Shaping a nanobody against a HicA family toxin

A phenylalanine in a loop, with lysines and arginines nearby, marks this site on a HicA family addiction module toxin from the Parcubacteria group. Every structure and outcome here is computed, and none rests on a binding measurement.

Target sequence: MSRSARITIADCSYQILIRIAKQCGFTLFEGRKHCKVKTRDGRFVTTIPRHNRVKRETARSIIDAMNASGASIRYS

Starting nanobody sequence: QVQLQESGGGLVQAGGSLRLSCAASGTTISRAILGWYRQAPGKEREFVAAIDSDRDTDYADSVKGRFTISRDNAKNTVYLQMNSLKPEDTAVYYCAVYLRSRRTGVWSDYWGQGTQVTVSS

Here is the predicted structure of the unmutated complex.
Amino acid sequence: MSRSARITIADCSYQILIRIAKQCGFTLFEGRKHCKVKTRDGRFVTTIPRHNRVKRETARSIIDAMNASGASIRYS
Amino acid sequence: QVQLQESGGGLVQAGGSLRLSCAASGTTISRAILGWYRQAPGKEREFVAAIDSDRDTDYADSVKGRFTISRDNAKNTVYLQMNSLKPEDTAVYYCAVYLRSRRTGVWSDYWGQGTQVTVSS
Repeated sequence: MSRSARITIADCSYQILIRIAKQCGFTLFEGRKHCKVKTRDGRFVTTIPRHNRVKRETARSIIDAMNASGASIRYS
Repeated sequence: QVQLQESGGGLVQAGGSLRLSCAASGTTISRAILGWYRQAPGKEREFVAAIDSDRDTDYADSVKGRFTISRDNAKNTVYLQMNSLKPEDTAVYYCAVYLRSRRTGVWSDYWGQGTQVTVSS
């Protein structure tokens, strides 16, 4: 599985962040208000809020958490 | 300084039950994601169960239907009810607390020292 991705902050939505998390090999668990991002061995990484537009600072913290857990997501 | 104290482990016969507790101090758990993990000798630590602040739960396949995670925010405590125990459940059980900084959005994880569960045939 690829652990690399590229993202433009202006295009950050729930759907985009979910797609990137899957592309980077994370496992996703759906909740009522958030999706939980975990490593393949079950360690919690972060949550992704169910919003059409995720605030820039929130999207950044989500990406940073995934990168701290082994992804290589680049901003553009 | 966040501290976690597990209790409730011990020796039990197969088919028996145990209830693990993990009391947190130095923070409140009401907004936390809470989990239980276990590690058997010679194996990697594995996921057992998790519960979020909305009480949505997730379980490893090997424990579904037998284990129940719950939280008591007033007591700042997370529980794992373990029923129908099998020798394969023998492990050190660790609680985990995941907290998100309200200022930065960064998640931090905190772990207890573990409690031994031994299930005999």

Numbering runs sequentially along each chain, not by an antibody scheme. Substitutions are always in the binder, and the residues they contact are the target's. Each step modifies the working design, the best so far, beginning with the starting nanobody.

Problem: In CDR2, Asp54 forms a salt bridge with target Lys33 and a backbone hydrogen bond with Arg32. Asp58 pairs with Lys38 and rests on Phe29. Rate Asp54Lys with Asp58Tyr as positive, negative or null for predicted affinity.

Solution: Strongly negative, most likely. No reliable pose emerges. Removing acids and adding a lysine probably suits this basic patch poorly.

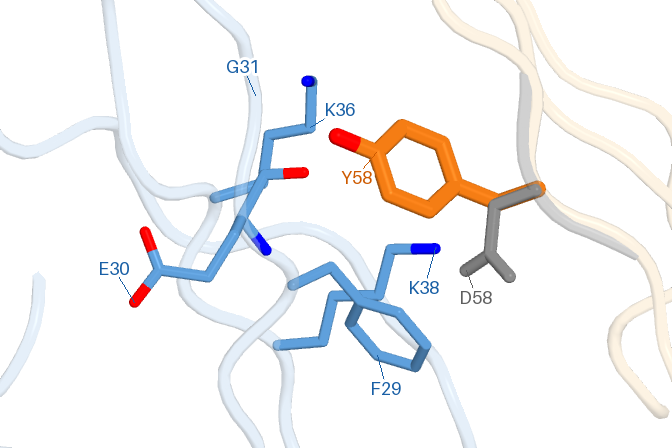
Asp58Tyr near target Phe29, Lys36 and Lys38, with the old side chain gray, the new one orange and the target blue. Dashes in these pictures mark polar contacts in a single prediction; the text counts only contacts that most of the models share.

Problem: The same aspartates face target Lys33 and Lys38. Evaluate Asp54Ser with Asp58Ser: better predicted binder, worse or equivalent?

Solution: Much worse, with no dependable pose. Serine adds neither bulk nor positive charge, which points to the lost salt bridges.

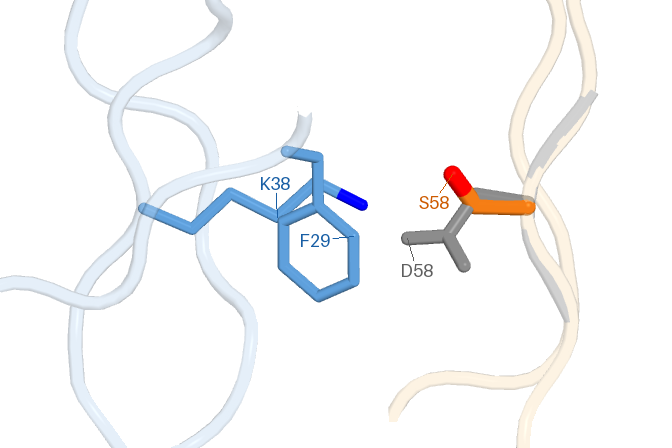
Asp58Ser near target Phe29 and Lys38.

Problem: Arg55 in CDR2 has no lasting contact. Trp107 in CDR3 lies against target Phe44, Thr46 and Thr47, hydrogen bonding to Thr46. Would Arg55Gly with Trp107Gln be preferred over the working design?

Solution: Yes, it is predicted to bind better and becomes the working design. Gln107 hydrogen bonds to target Val45, Thr46 and Ser61, while Gly55 makes no steady contact. The new bonds may help, as may removing a positive charge near a basic surface.

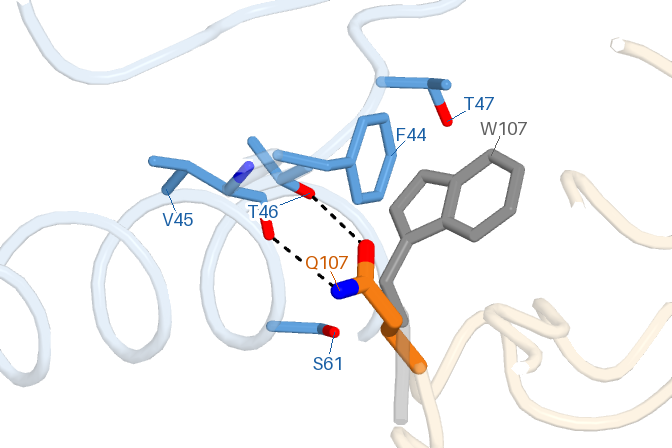
Trp107Gln among target Phe44 to Thr47 and Ser61.

Problem: Asp54 now pairs with target Arg32, and Gly105 in CDR3 grazes Glu57, Thr58 and Ser61. Is predicted binding gained or reduced with Asp54Gln and Gly105Pro?

Solution: Greatly reduced. The model finds no convincing pose, leaving no contacts to show which substitution is responsible.

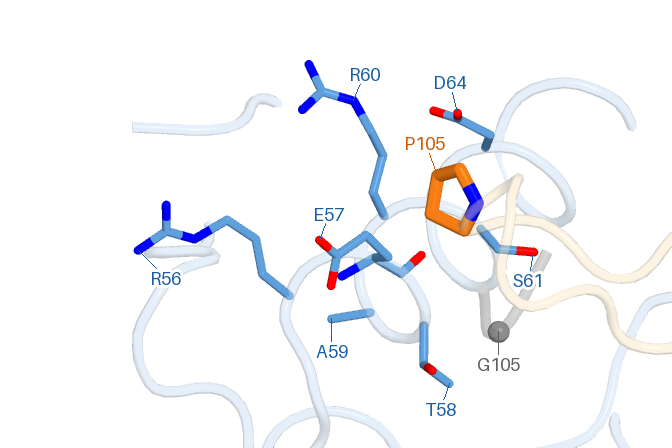
Gly105Pro beside target Glu57, Thr58 and Ser61.

Problem: Asp54 bridges to target Arg32, and Gln107 hydrogen bonds to Val45, Thr46 and Ser61. Rate Asp54Gly with Gln107Leu for predicted affinity.

Solution: Null, most likely, so the working design stands. The pose shifts and Gly54 loses contact, while Leu107 lies along target Phe44 to Thr47, pairing backbones with Val45. Nonpolar packing may offset the lost polar contacts.

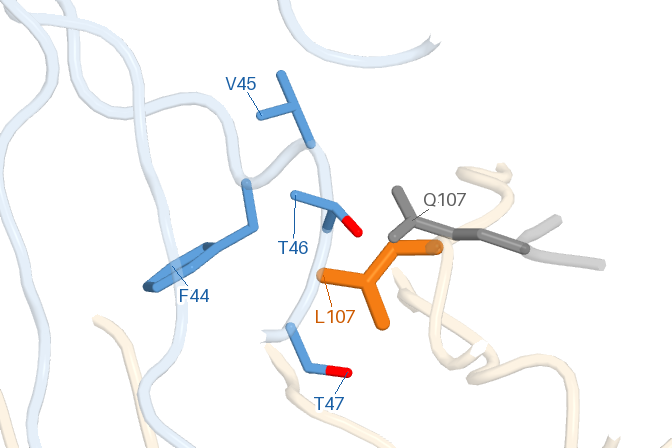
Gln107Leu along target Phe44 to Thr47.

Problem: Thr104 in CDR3 only brushes target Glu57 and Thr58, and Asp54 still pairs with Arg32. Evaluate Asp54Ser with Thr104Pro: better, worse or equivalent?

Solution: A much worse predicted binder, without a credible pose. Since Asp54 was expendable in the previous step, proline may be distorting CDR3, though this is not isolated.

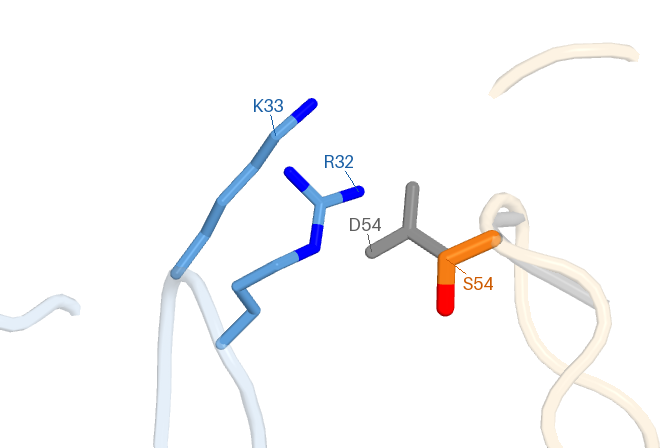
Asp54Ser near target Arg32 and Lys33.

Problem: Gly105 skims the target helix around Thr58, and Gln107 bonds to Val45, Thr46 and Ser61. Would Gly105Pro with Gln107Leu be preferred over the working design?

Solution: Yes, it is expected to bind better, and both are carried forward. In a shifted pose, Pro105 nestles against target Thr58, Ser61 and Ile62, its backbone bonding to Thr46 and Thr47. Leu107 covers Phe44 to Thr47 and pairs backbones with Val45. Neither belonged to an improvement earlier, when Asp54 also changed, so they may work together to seat CDR3 between strand and helix.

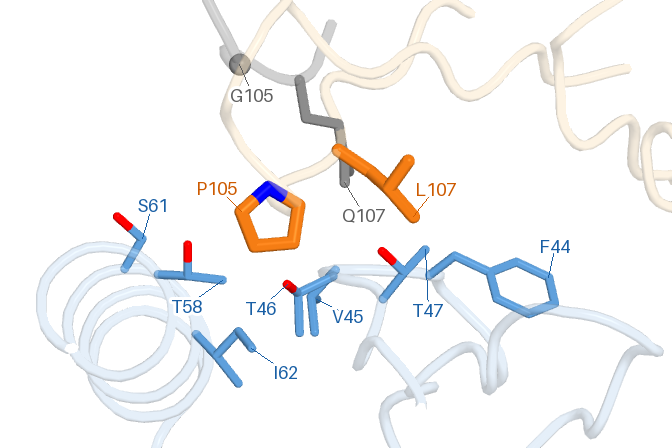
Gly105Pro and Gln107Leu by target Phe44 to Thr47, Thr58, Ser61 and Ile62.

Problem: Ala50 in CDR2 touches target Phe29 and Phe44. Tyr98 in CDR3 rests on Arg43 and Phe44, bonding to the latter's backbone. Is predicted binding gained or reduced with Ala50Tyr and Tyr98Leu?

Solution: Sharply reduced, with no reliable pose. Tyrosine may not fit where alanine sat, and leucine cannot supply Tyr98's hydroxyl.

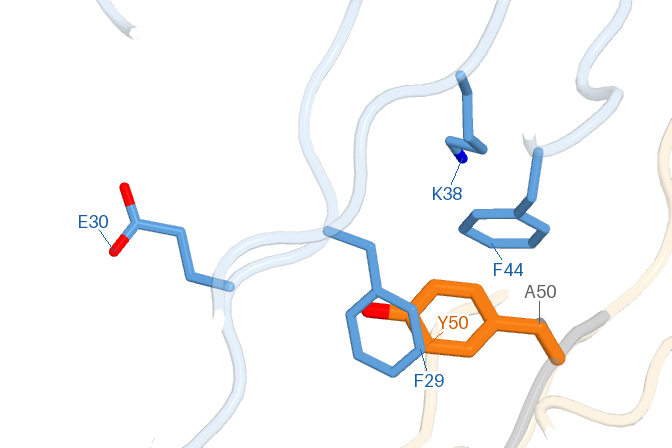
Ala50Tyr near target Phe29, Lys38 and Phe44.

Problem: Asp54 now leans on target Arg32 and bonds to it through the backbone. Ser101 in CDR3 has no stable contact. Rate Asp54Gln with Ser101Gly for predicted affinity.

Solution: Positive, most likely, and this becomes the working design. Gln54 keeps the backbone bond and packs against target Lys33, while Gly101 stays out of contact. Glutamine's reach or a more flexible CDR3 could be responsible. Asp54Gln earlier shared in a large loss, so context seems to matter.

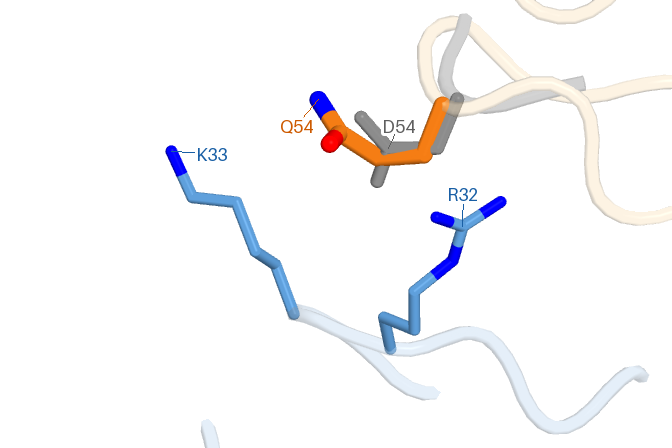
Asp54Gln beside target Arg32 and Lys33.

Problem: Gln54 contacts target Arg32 and Lys33. Asp56 in CDR2 lies against Phe29, Gly31 and Arg32, with a salt bridge and hydrogen bond to that arginine. Evaluate Gln54Glu with Asp56Ile: better, worse or equivalent?

Solution: Equivalent by prediction, so neither is kept. Ile56 touches only target Phe29, but Glu54 takes over the Arg32 salt bridge. Apparently either position can supply the acid.

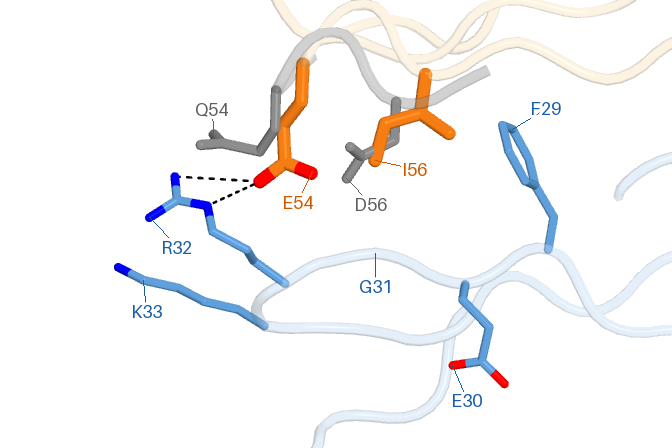
Gln54Glu and Asp56Ile along target Phe29 to Lys33.

Problem: Pro105 sits between the target's helix and strand, and Leu107 covers Phe44 to Thr47. Would Pro105Ile with Leu107Glu be preferred over the working design?

Solution: No, the working design is predicted to bind far better. Ile105 touches target Ser61 and Ala65 but loses the strand bonds, and Glu107 has no lasting contact. Binder Thr104 picks up target Thr47, suggesting that the loop has slipped.

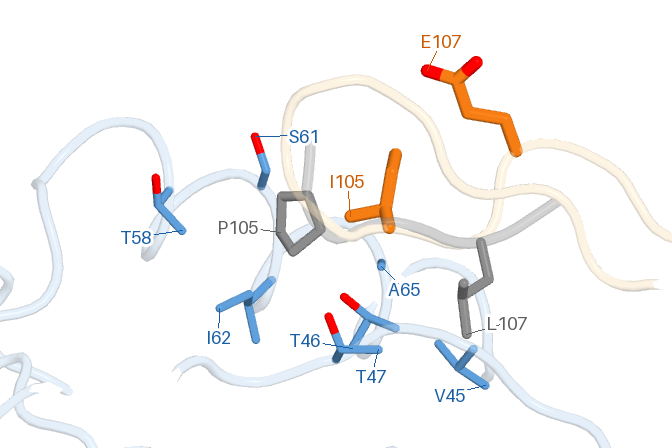
Pro105Ile and Leu107Glu near target Val45 to Thr47, Ser61 and Ala65.

Problem: Asp52 in CDR2 pairs with target Lys36 and Asp56 with Arg32, and both touch Phe29. Is predicted binding gained or reduced with Asp52Ile and Asp56Trp?

Solution: Heavily reduced, and no trustworthy pose remains. Nonpolar side chains probably leave these basic residues without partners, and this time no new acid compensates.

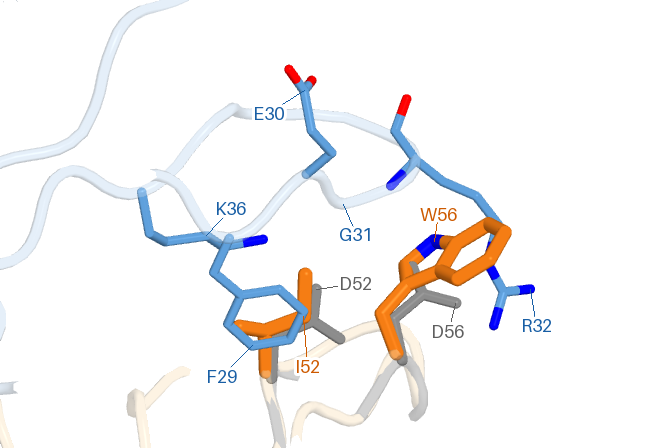
Asp52Ile and Asp56Trp near target Phe29, Arg32 and Lys36.

Problem: Asp58 contacts target Lys38 and Phe29, while Tyr98 lies on Arg43 and Phe44. Rate Asp58Trp with Tyr98Glu for predicted affinity.

Solution: Strongly negative, most likely, with no convincing pose. Net charge is unchanged, so the placement of acid and aromatic ring appears to matter.

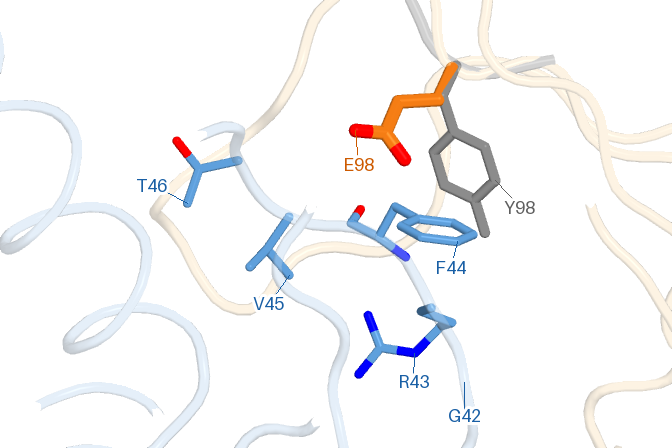
Tyr98Glu near target Arg43 and Phe44.

Problem: Gln54 meets target Arg32 and Lys33, and Leu107 packs along Phe44 to Thr47. Evaluate Gln54Leu with Leu107Thr: better, worse or equivalent?

Solution: A far worse predicted binder. Leu54 keeps similar contacts. Thr107 hydrogen bonds to the backbone of target Phe44 and Val45 but loses leucine's packing, the likelier cause in this pose.

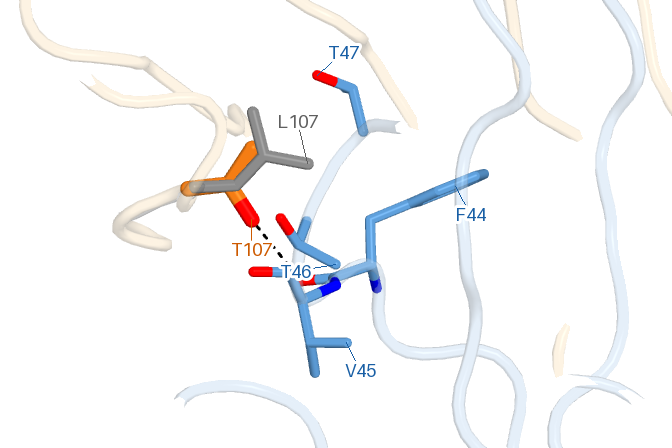
Leu107Thr along target Phe44 to Thr47.

Problem: Asp52 bridges to target Lys36, and Pro105 fits against Thr58, Ser61 and Ile62. Would Asp52Trp with Pro105Asn be preferred over the working design?

Solution: No, the working design is expected to bind much better. The variant has no dependable pose, perhaps because it gives up both a salt bridge and proline's rigidity.

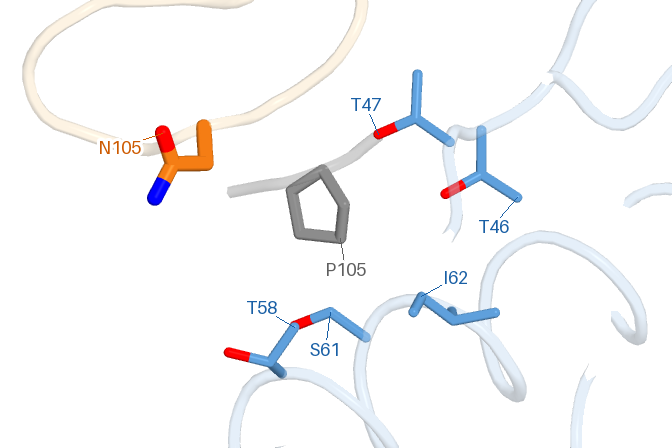
Pro105Asn among target Thr46, Thr47, Thr58, Ser61 and Ile62.

Problem: The backbone of Pro105 bonds to target Thr46 and Thr47, and that of Leu107 to Val45. Is predicted binding gained or reduced with Pro105Gly and Leu107Phe?

Solution: Greatly reduced, without a credible pose. The starting nanobody accommodates glycine and an aromatic ring here, so bulk alone is an incomplete explanation. The present loop may depend on the shapes of proline and leucine.

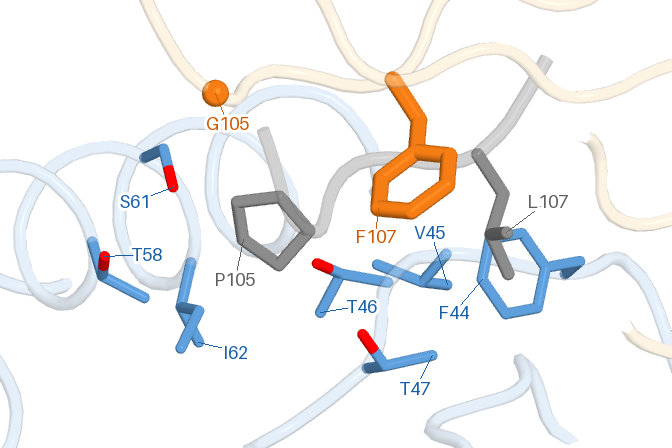
Pro105Gly and Leu107Phe by target Phe44 to Thr47, Thr58, Ser61 and Ile62.

Problem: Pro105 packs against the target helix at Ile62, and Leu107 against Phe44 and the adjoining strand. Rate Pro105Gln with Leu107Ser for predicted affinity.

Solution: Strongly negative, most likely. No reliable pose emerges, plausibly because these polar side chains cannot reproduce the close nonpolar fit.

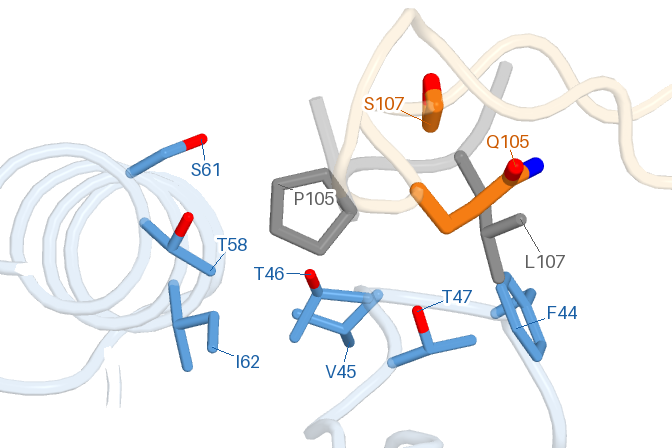
Pro105Gln and Leu107Ser by target Phe44 to Thr47, Thr58, Ser61 and Ile62.

The best design overall carries Asp54Gln, Arg55Gly, Ser101Gly, Gly105Pro and Trp107Leu. It is predicted to bind far better than the start, with a confidently modelled interface.

Final sequence: QVQLQESGGGLVQAGGSLRLSCAASGTTISRAILGWYRQAPGKEREFVAAIDSQGDTDYADSVKGRFTISRDNAKNTVYLQMNSLKPEDTAVYYCAVYLRGRRTPVLSDYWGQGTQVTVSS

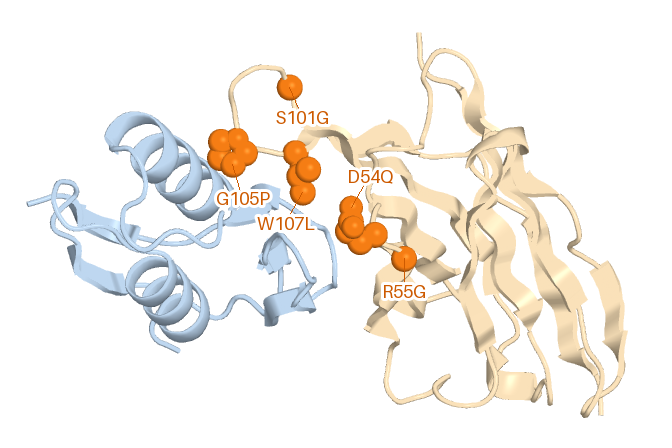
The final complex, with the target pale blue, the binder pale orange and the changed side chains as orange spheres.

The predictions favor an acidic CDR2: Asp52 for target Lys36, Asp58 for Lys38, and an acid at 56 or 54 for Arg32. With Asp56 present, position 54 can be neutral glutamine. Around target Phe44 they favor keeping the binder's Ile33, small Ala50 and aromatic Tyr98, with framework Tyr37 and Phe47 against target Gly42. In CDR3 they favor Pro105 together with Leu107, packing against the target's helix and strand while bonding to Val45 through Thr47.

They disfavor stripping acids from CDR2 without compensation, enlarging Ala50, replacing Tyr98, or disturbing the proline and leucine once both are in place. Because every step pairs substitutions, each preference for a single position remains an inference.